# Swapping side chains in a minibinder against MobC

The target was MobC, a plasmid mobilization relaxosome protein from Salipiger sp. IMCC34102. Its binding site was a long, mostly helical surface, rich in leucine, isoleucine and methionine and bordered by charged loops. The starting minibinder, 92 residues long, laid two helices along it.

Target sequence: MPKGTKSASHSERRQKTHTVIYRLTPGEVAVLRKAAADTGRAGLNDWARAVALEAAGRPEMSRPVLVRIVGELGRIGVNINQIARHANTHRKVGLEEELKRNLHLMEDAMAQITDALG

Starting binder: EEEEEEEEEKEEKMYKKINLFQKALKAMIGILLSKLRKFDDDDDDDDDDDDEDEERKALRKEVMKLFKPLKKDFLEIIEISKELEEIEEEEQ

Structure prediction before any mutation:
Amino acid sequence: MPKGTKSASHSERRQKTHTVIYRLTPGEVAVLRKAAADTGRAGLNDWARAVALEAAGRPEMSRPVLVRIVGELGRIGVNINQIARHANTHRKVGLEEELKRNLHLMEDAMAQITDALG
Amino acid sequence: EEEEEEEEEKEEKMYKKINLFQKALKAMIGILLSKLRKFDDDDDDDDDDDDEDEERKALRKEVMKLFKPLKKDFLEIIEISKELEEIEEEEQ
């Protein structure tokens, strides 16, 4: 039982201080390396850490998360352009409803960013 | 005539706010795309974990810095749209 080492004078520069080790069959390695490559991460360990943290409810800003968020923001931009065209018509009915839908989309995107960046 | 000028001023103000919103949105997307490019370029991984945490904190700070004015501009656009719809309803 450790004696409660309170001081962590090195923690300011190094935050990840623990290692977890698994042993895998050659087939398991091949499957996981393919999965990591599909996400654009070069390292199997980095990918596996990100996947495990996401499963535990601690997602990181990974490449797939960034792609999804960028897509959602882009869709909002397209919707706003269409709203500007609607506002150029002689009827303004529905503008507020369209804007409120896009406000919800923007709030959802922000929630994803906050969750991923923690 | 005054009501027509007021409506045109609100329409112009709304379009101006939409332009500002689009600029802020494009800036935020650009920052996120820059991070995506770094994923592709920095996959040689002698980088330690401390650099990744600082990069994440910096990205969060930049995104949140852009998001606050972006949300403010969007809410103003919604208010102007309400005023324009009210004017149209009174004209009927």

All structures and effects described here were computed, with each design judged at its predicted interface rather than measured. Every swap was made in the binder, and each mutant was compared with the reference, the best design up to that point.

## 1. L32Q+F39W+S81V+E88L

The predicted effect of L32Q+F39W+S81V+E88L was negative, and the mutant could not be placed reliably on MobC. In the reference, L32 lay against target L66 and V70, F39 against S62, R63 and L66, and S81 against L95, while E88 hydrogen-bonded to the backbone of target K92. Glutamine made a greasy contact polar, and leucine could not form that hydrogen bond, but no single swap could be blamed.

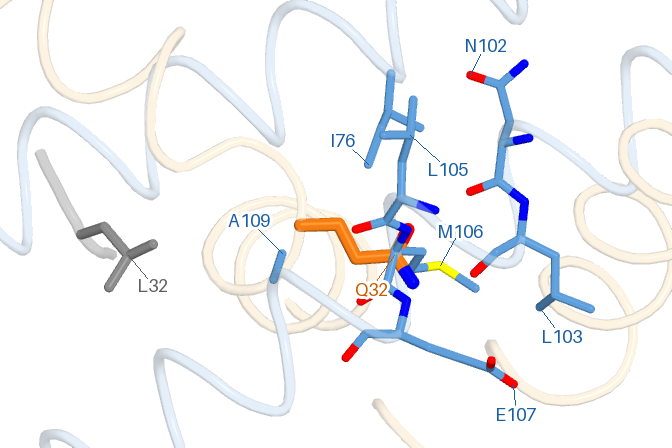
L32Q, overlaid on the reference pose, with target residues including I76, L103 and M106; in close-ups the old side chain is gray, the new one orange and target residues blue. Here and below, any dashes link polar atoms that lie close in one sampled model; only those that persist from model to model count as bonds in the text.

## 2. L32A

L32A alone was predicted to bind worse, with no dependable binding arrangement. Alanine kept this first-helix position nonpolar but was probably too short to reach target L66 and V70 as leucine had.

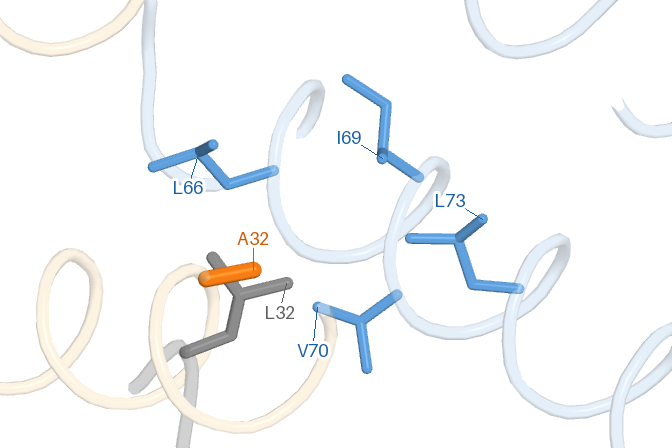
L32A with target L66, I69, V70 and L73.

## 3. I29F+D49W+K71H+F74H

I29F+D49W+K71H+F74H was expected to be a weaker binder, and its position on MobC was uncertain. Binder I29 had touched target L73, while D49 and K71 had formed salt bridges with target K16 and E107. F74 had occupied a largely hydrophobic patch around target L99, L103 and M106. Giving up the charge pairs or putting polar histidine in that patch could each have hurt.

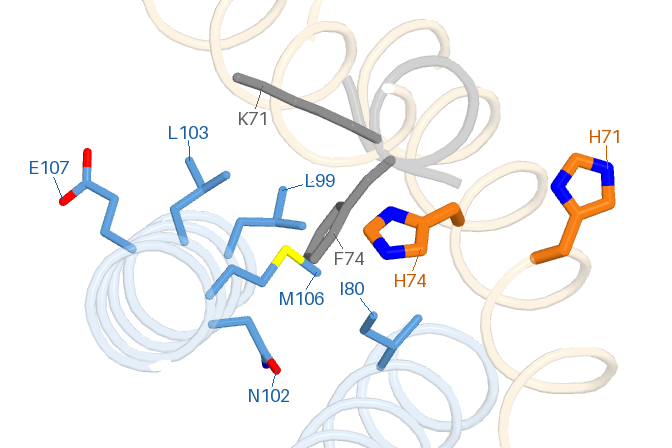
F74H and K71H with target L99, L103, M106 and E107.

## 4. L36W+R60Q+I77L+K82N

For L36W+R60Q+I77L+K82N, the predicted effect was negative and no convincing complex emerged. L36 had nestled among target R63, L66 and V67, where tryptophan may have been too bulky. The second-helix swaps also changed side chains touching target L117, L99 and E96, so the cause stayed unresolved.

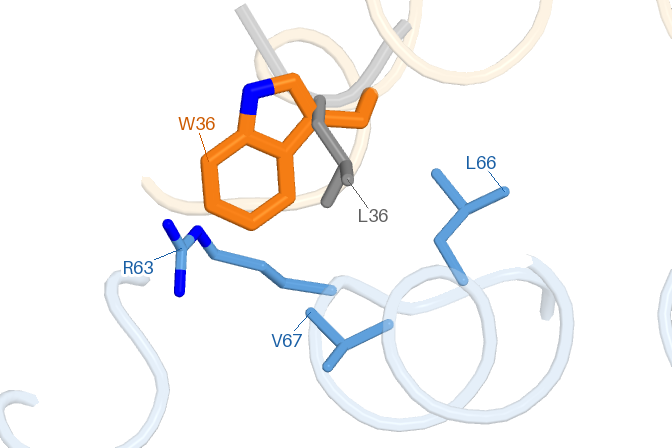
L36W, overlaid on the reference pose, with target R63, L66 and V67.

## 5. F21Y

F21Y was predicted to bind worse and lacked a reliable placement. The first-helix phenylalanine had rested against target I76, I80 and M106. Tyrosine added only a hydroxyl, which plausibly found no hydrogen-bonding partner among those nonpolar side chains.

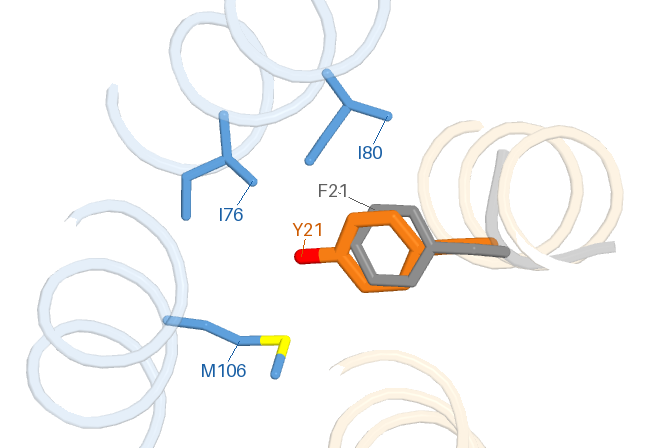
F21Y, overlaid on the reference pose, with target I76, I80 and M106.

## 6. Q22I

Q22I was expected to be a weaker binder, its docking left in doubt. Besides touching target I80, the glutamine had hydrogen-bonded to N81 and the backbone of G77. An isoleucine side chain could make neither bond, which suggested that this spot needed a polar group despite its greasy neighbours.

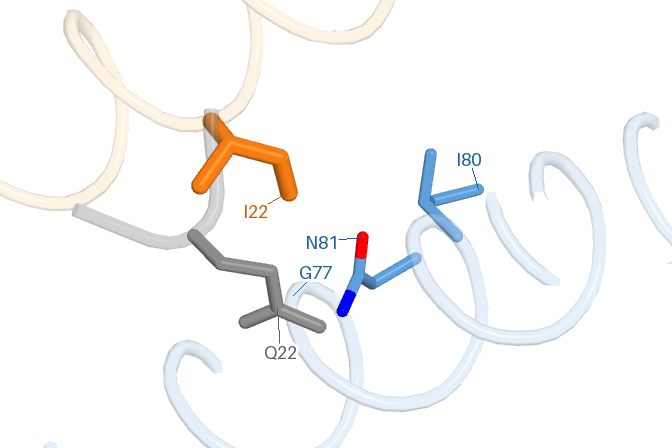
Q22I with target G77, I80 and N81.

## 7. I18S+F39Y+D49E+R56H

The predicted effect of I18S+F39Y+D49E+R56H was negative, without a trustworthy model of the complex. Serine offered less nonpolar surface than I18 had presented to target A84, and histidine may have fallen short of the target L117 backbone that R56 had hydrogen-bonded. F39Y added a hydroxyl near target R63, and D49E lengthened the acid facing target K16. Their separate effects were unknown.

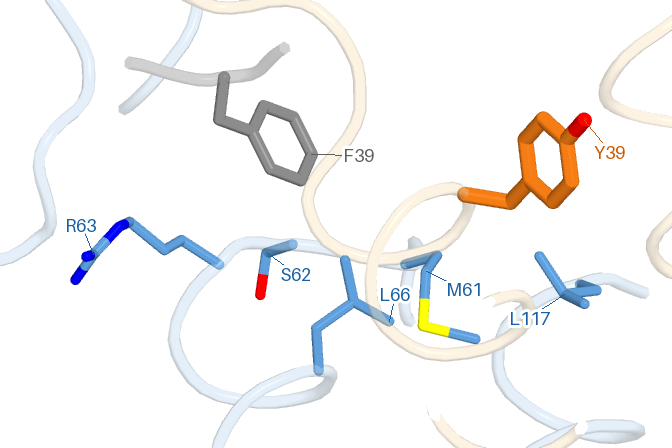
F39Y, overlaid on the reference pose, with target M61, S62, R63 and L66.

## 8. E88F

With E88F, the design was predicted to bind worse, and no clear binding mode was found. Near the end of the second helix, E88 had lain against target R91 and K92 and hydrogen-bonded to the K92 backbone. A phenyl ring probably suited this positively charged loop less well than an acid did.

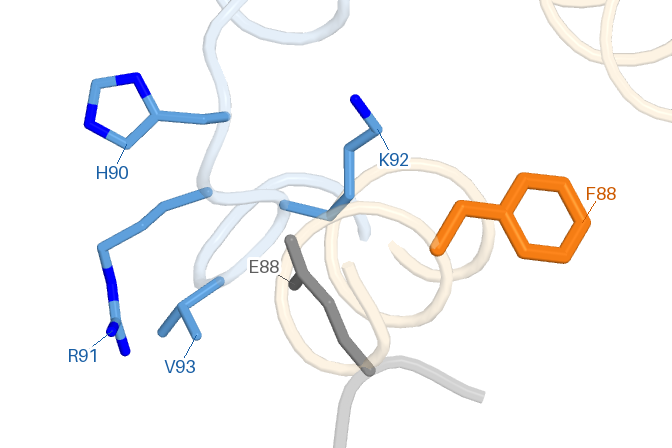
E88F, overlaid on the reference pose, with target H90, R91, K92 and V93.

## 9. L25I+D49Y

L25I+D49Y was expected to be a weaker binder and could not be positioned with confidence. L25 had contacted target L73, and isoleucine, branched closer to the backbone, may have fitted differently. Tyrosine also removed the loop charge that had paired with target K16. Either swap could have been responsible.

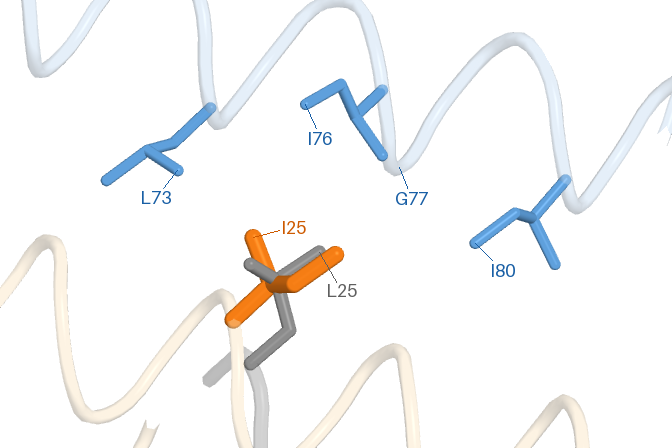
L25I with target L73, I76, G77 and I80.

## 10. Q22I+L70F

Q22I+L70F had a negative predicted effect, again with an unreliable placement. The glutamine that had hydrogen-bonded to target G77 and N81 was gone, and a larger ring replaced the leucine beside target M106. Since Q22I had done poorly alone, this showed only that L70F did not rescue it.

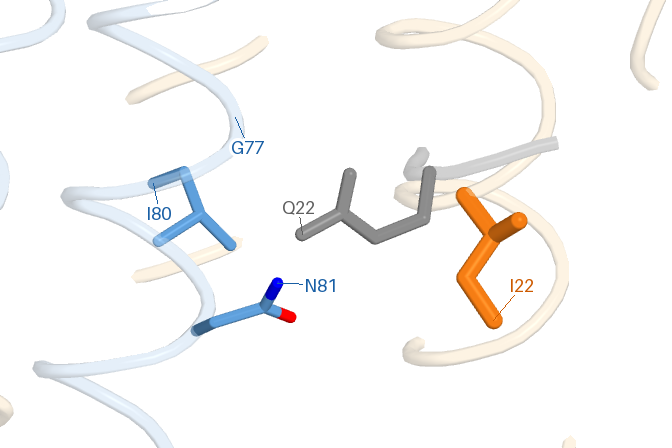
Q22I, overlaid on the reference pose, with target G77, I80 and N81.

## 11. F39G+D50R+R56W+L59F

F39G+D50R+R56W+L59F was predicted to bind worse and yielded no credible complex. Glycine removed the ring beside target S62, R63 and L66, and tends to loosen helices. D50R reversed a charge next to target R14, while R56W and L59F both put aromatic rings near target L117. Any helpful swap could have been masked by the others.

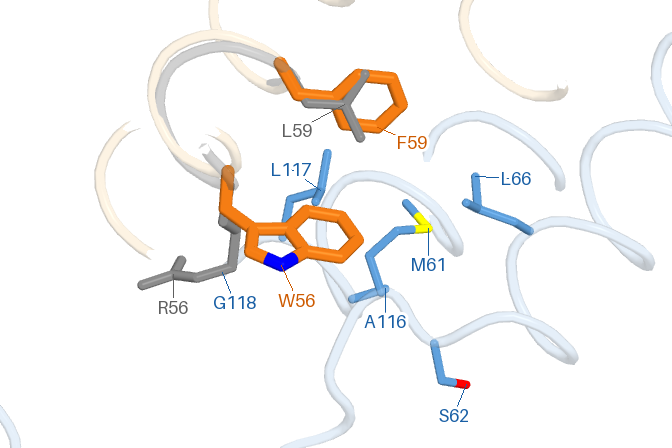
R56W and L59F, overlaid on the reference pose, with target M61, L66 and L117.

## 12. D53E+F74L

The predicted effect of D53E+F74L was positive, and this mutant became the reference. Position 53 had no steady contact with MobC before or after. L74 kept target L103 and M106 but no longer reached I80, L99 or N102, and binder D49 lost its salt bridge to target K16.

Those losses did not explain the gain. Leucine may have fitted the nonpolar patch more comfortably, or glutamate, a better helix former than aspartate, may have steadied the second helix. Neither swap was tried alone.

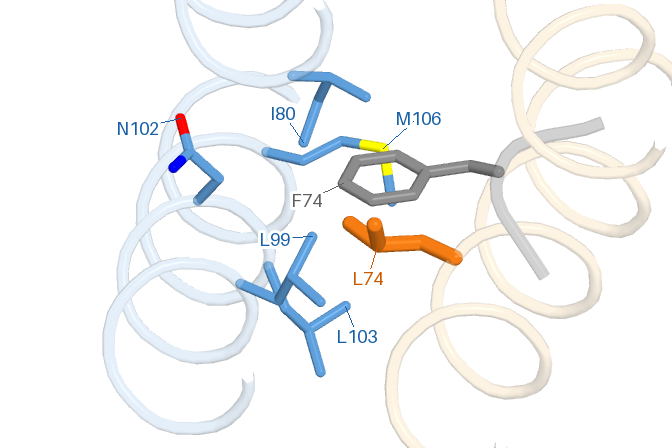
F74L with target I80, L99, N102, L103 and M106.

## 13. L59F

L59F was expected to be a far stronger binder and was carried forward. Both leucine and phenylalanine leaned on target L117, so the contacts alone did not account for so large a change. The broader ring plausibly covered that hydrophobic side chain more fully. The same swap had appeared in mutant 11, but with other swaps and on an earlier reference.

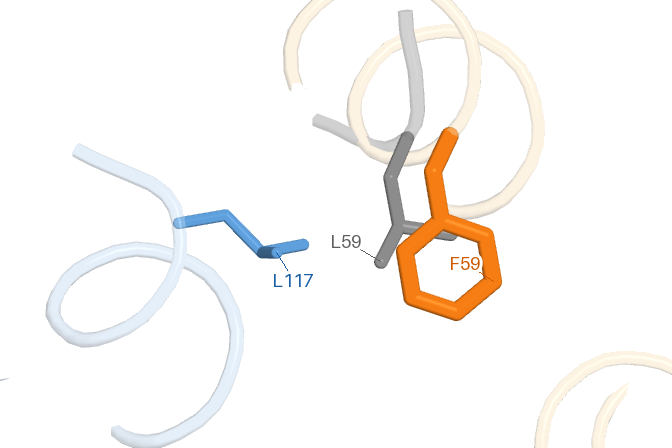
L59F with target L117.

## 14. F39M

F39M was predicted to bind worse, so the reference stayed. Methionine touched the same target residues as phenylalanine: S62, R63 and L66. Elsewhere, binder L32 lost target L66, and D50 lost its contact with target R13 and its hydrogen bond to the R14 backbone. The flexible side chain may have supported this region less firmly in this sequence.

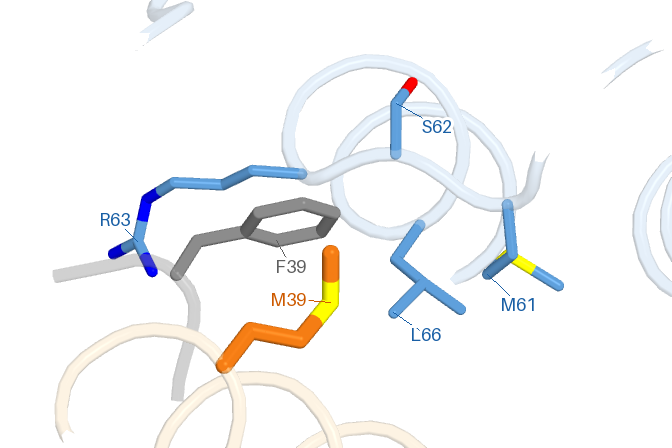
F39M with target M61, S62, R63 and L66.

## 15. Y15Q+L33N+F39M+S81A

Y15Q+L33N+F39M+S81A was predicted to bind better and became the reference. Binder Y15 had touched target A84 and hydrogen-bonded to N88, whereas glutamine bonded to the A84 backbone. N33 only grazed target V70, against which leucine had rested. M39 now reached target M61 as well, and A81 kept the contact with target L95. Binder M14 gained target A87, while E88 lost a salt bridge to target K92.

No single swap could take the credit. Because F39M had been unfavorable alone, either its companions outweighed it or they changed how it fitted.

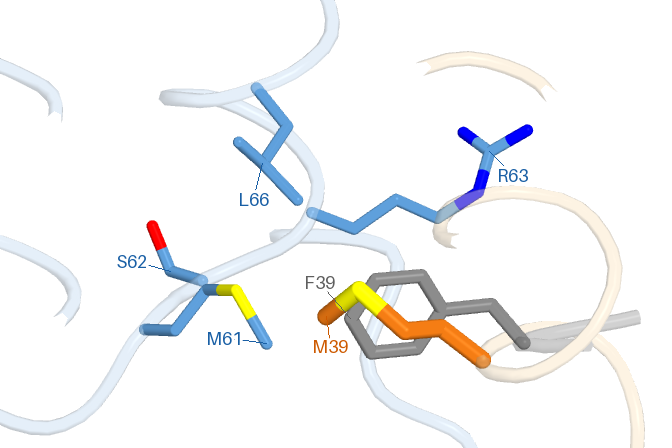
F39M with target M61, S62, R63 and L66.

## 16. E85D

The predicted effect of E85D was neutral, and it was not kept. The shorter acid retained hydrogen bonds to the backbone of target L95 and E96, added one to G94, and traded contact with K92 for G94 and L95. It still sat near the like charge of E96. Binder L84 gained target L95, but M14 lost target A87 and E88 lost its bond to the K92 backbone, so the changes seemed to cancel.

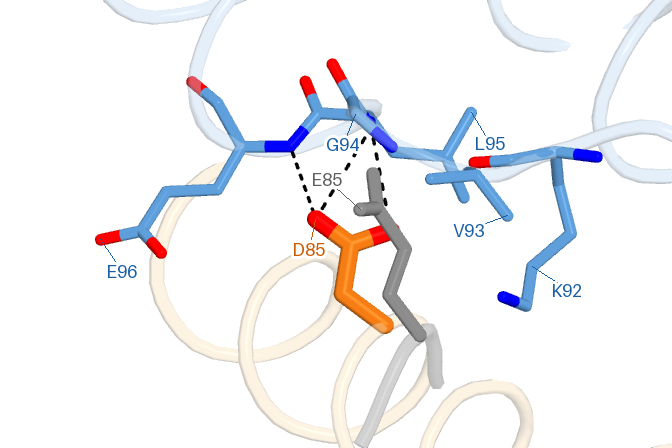
E85D, with the reference binder overlaid on the new pose, beside target K92, G94, L95 and E96.

## 17. L25W

L25W was predicted to bind about as well as the reference, which was retained. Tryptophan kept target L73 and I76, reached M106 and hydrogen-bonded to the L73 backbone. Further gains included a bond from binder Q15 to target N88. However, binder I18, F21 and L36 lost target I80, M106 and R63, respectively. The large ring apparently redistributed the packing without improving it.

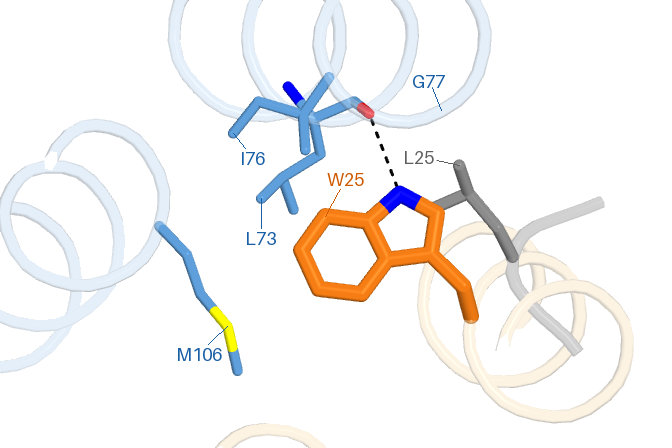
L25W with target L73, I76, G77 and M106.

## 18. F67Y

F67Y left predicted binding essentially unchanged and was not adopted. This second-helix ring stayed against target M106 and M110 but lost E107. Binder E85 gained target G94, and M14 lost target A87. The hydroxyl seemed to be tolerated, though it made no hydrogen bond to MobC.

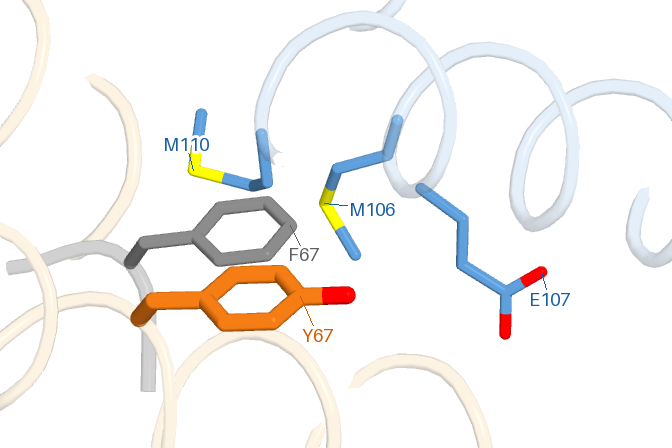
F67Y with target M106, E107 and M110.

## What MobC wants from a binder

The best design was mutant 15, carrying Y15Q+L33N+F39M+D53E+L59F+F74L+S81A. It was predicted to bind far better than the starting design, with a confidently modelled interface.

Final binder: EEEEEEEEEKEEKMQKKINLFQKALKAMIGILNSKLRKMDDDDDDDDDDDDEEEERKAFRKEVMKLFKPLKKDLLEIIEIAKELEEIEEEEQ

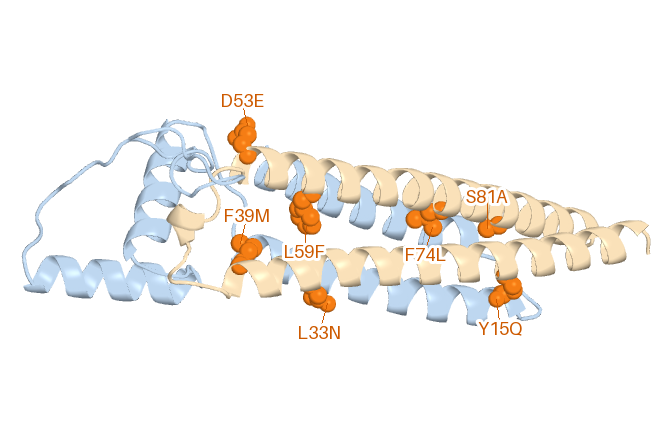
The final complex, with the target pale blue, the binder pale orange and side chains changed from the start as orange spheres.

The predictions favored a hydrophobic face on each binder helix. On the first, F21, L25, L32 and L36 covered the target from I80 back to R63. On the second, F59, F67, L74 and I78 ran from target L117 through M110 and M106 to L99. The clearest single gain came from phenylalanine at 59, beside target L117 and, in the final model, M61.

Polar side chains were favored where they had partners: binder Q22 with target G77 and N81, and binder E88 with the target's R91–K92 loop. The final model also kept salt bridges from binder E11, D40 and K71 to target K92, R63 and E107, though none was tested in isolation.

On the starting design, the predictions argued against shrinking L32 to alanine, adding a hydroxyl to F21, or making Q22 or E88 hydrophobic. Later, aspartate at 85, tryptophan at 25 and tyrosine at 67 were tolerated without benefit. Methionine at 39 was disfavored alone and appeared in a better-ranked design only alongside other swaps.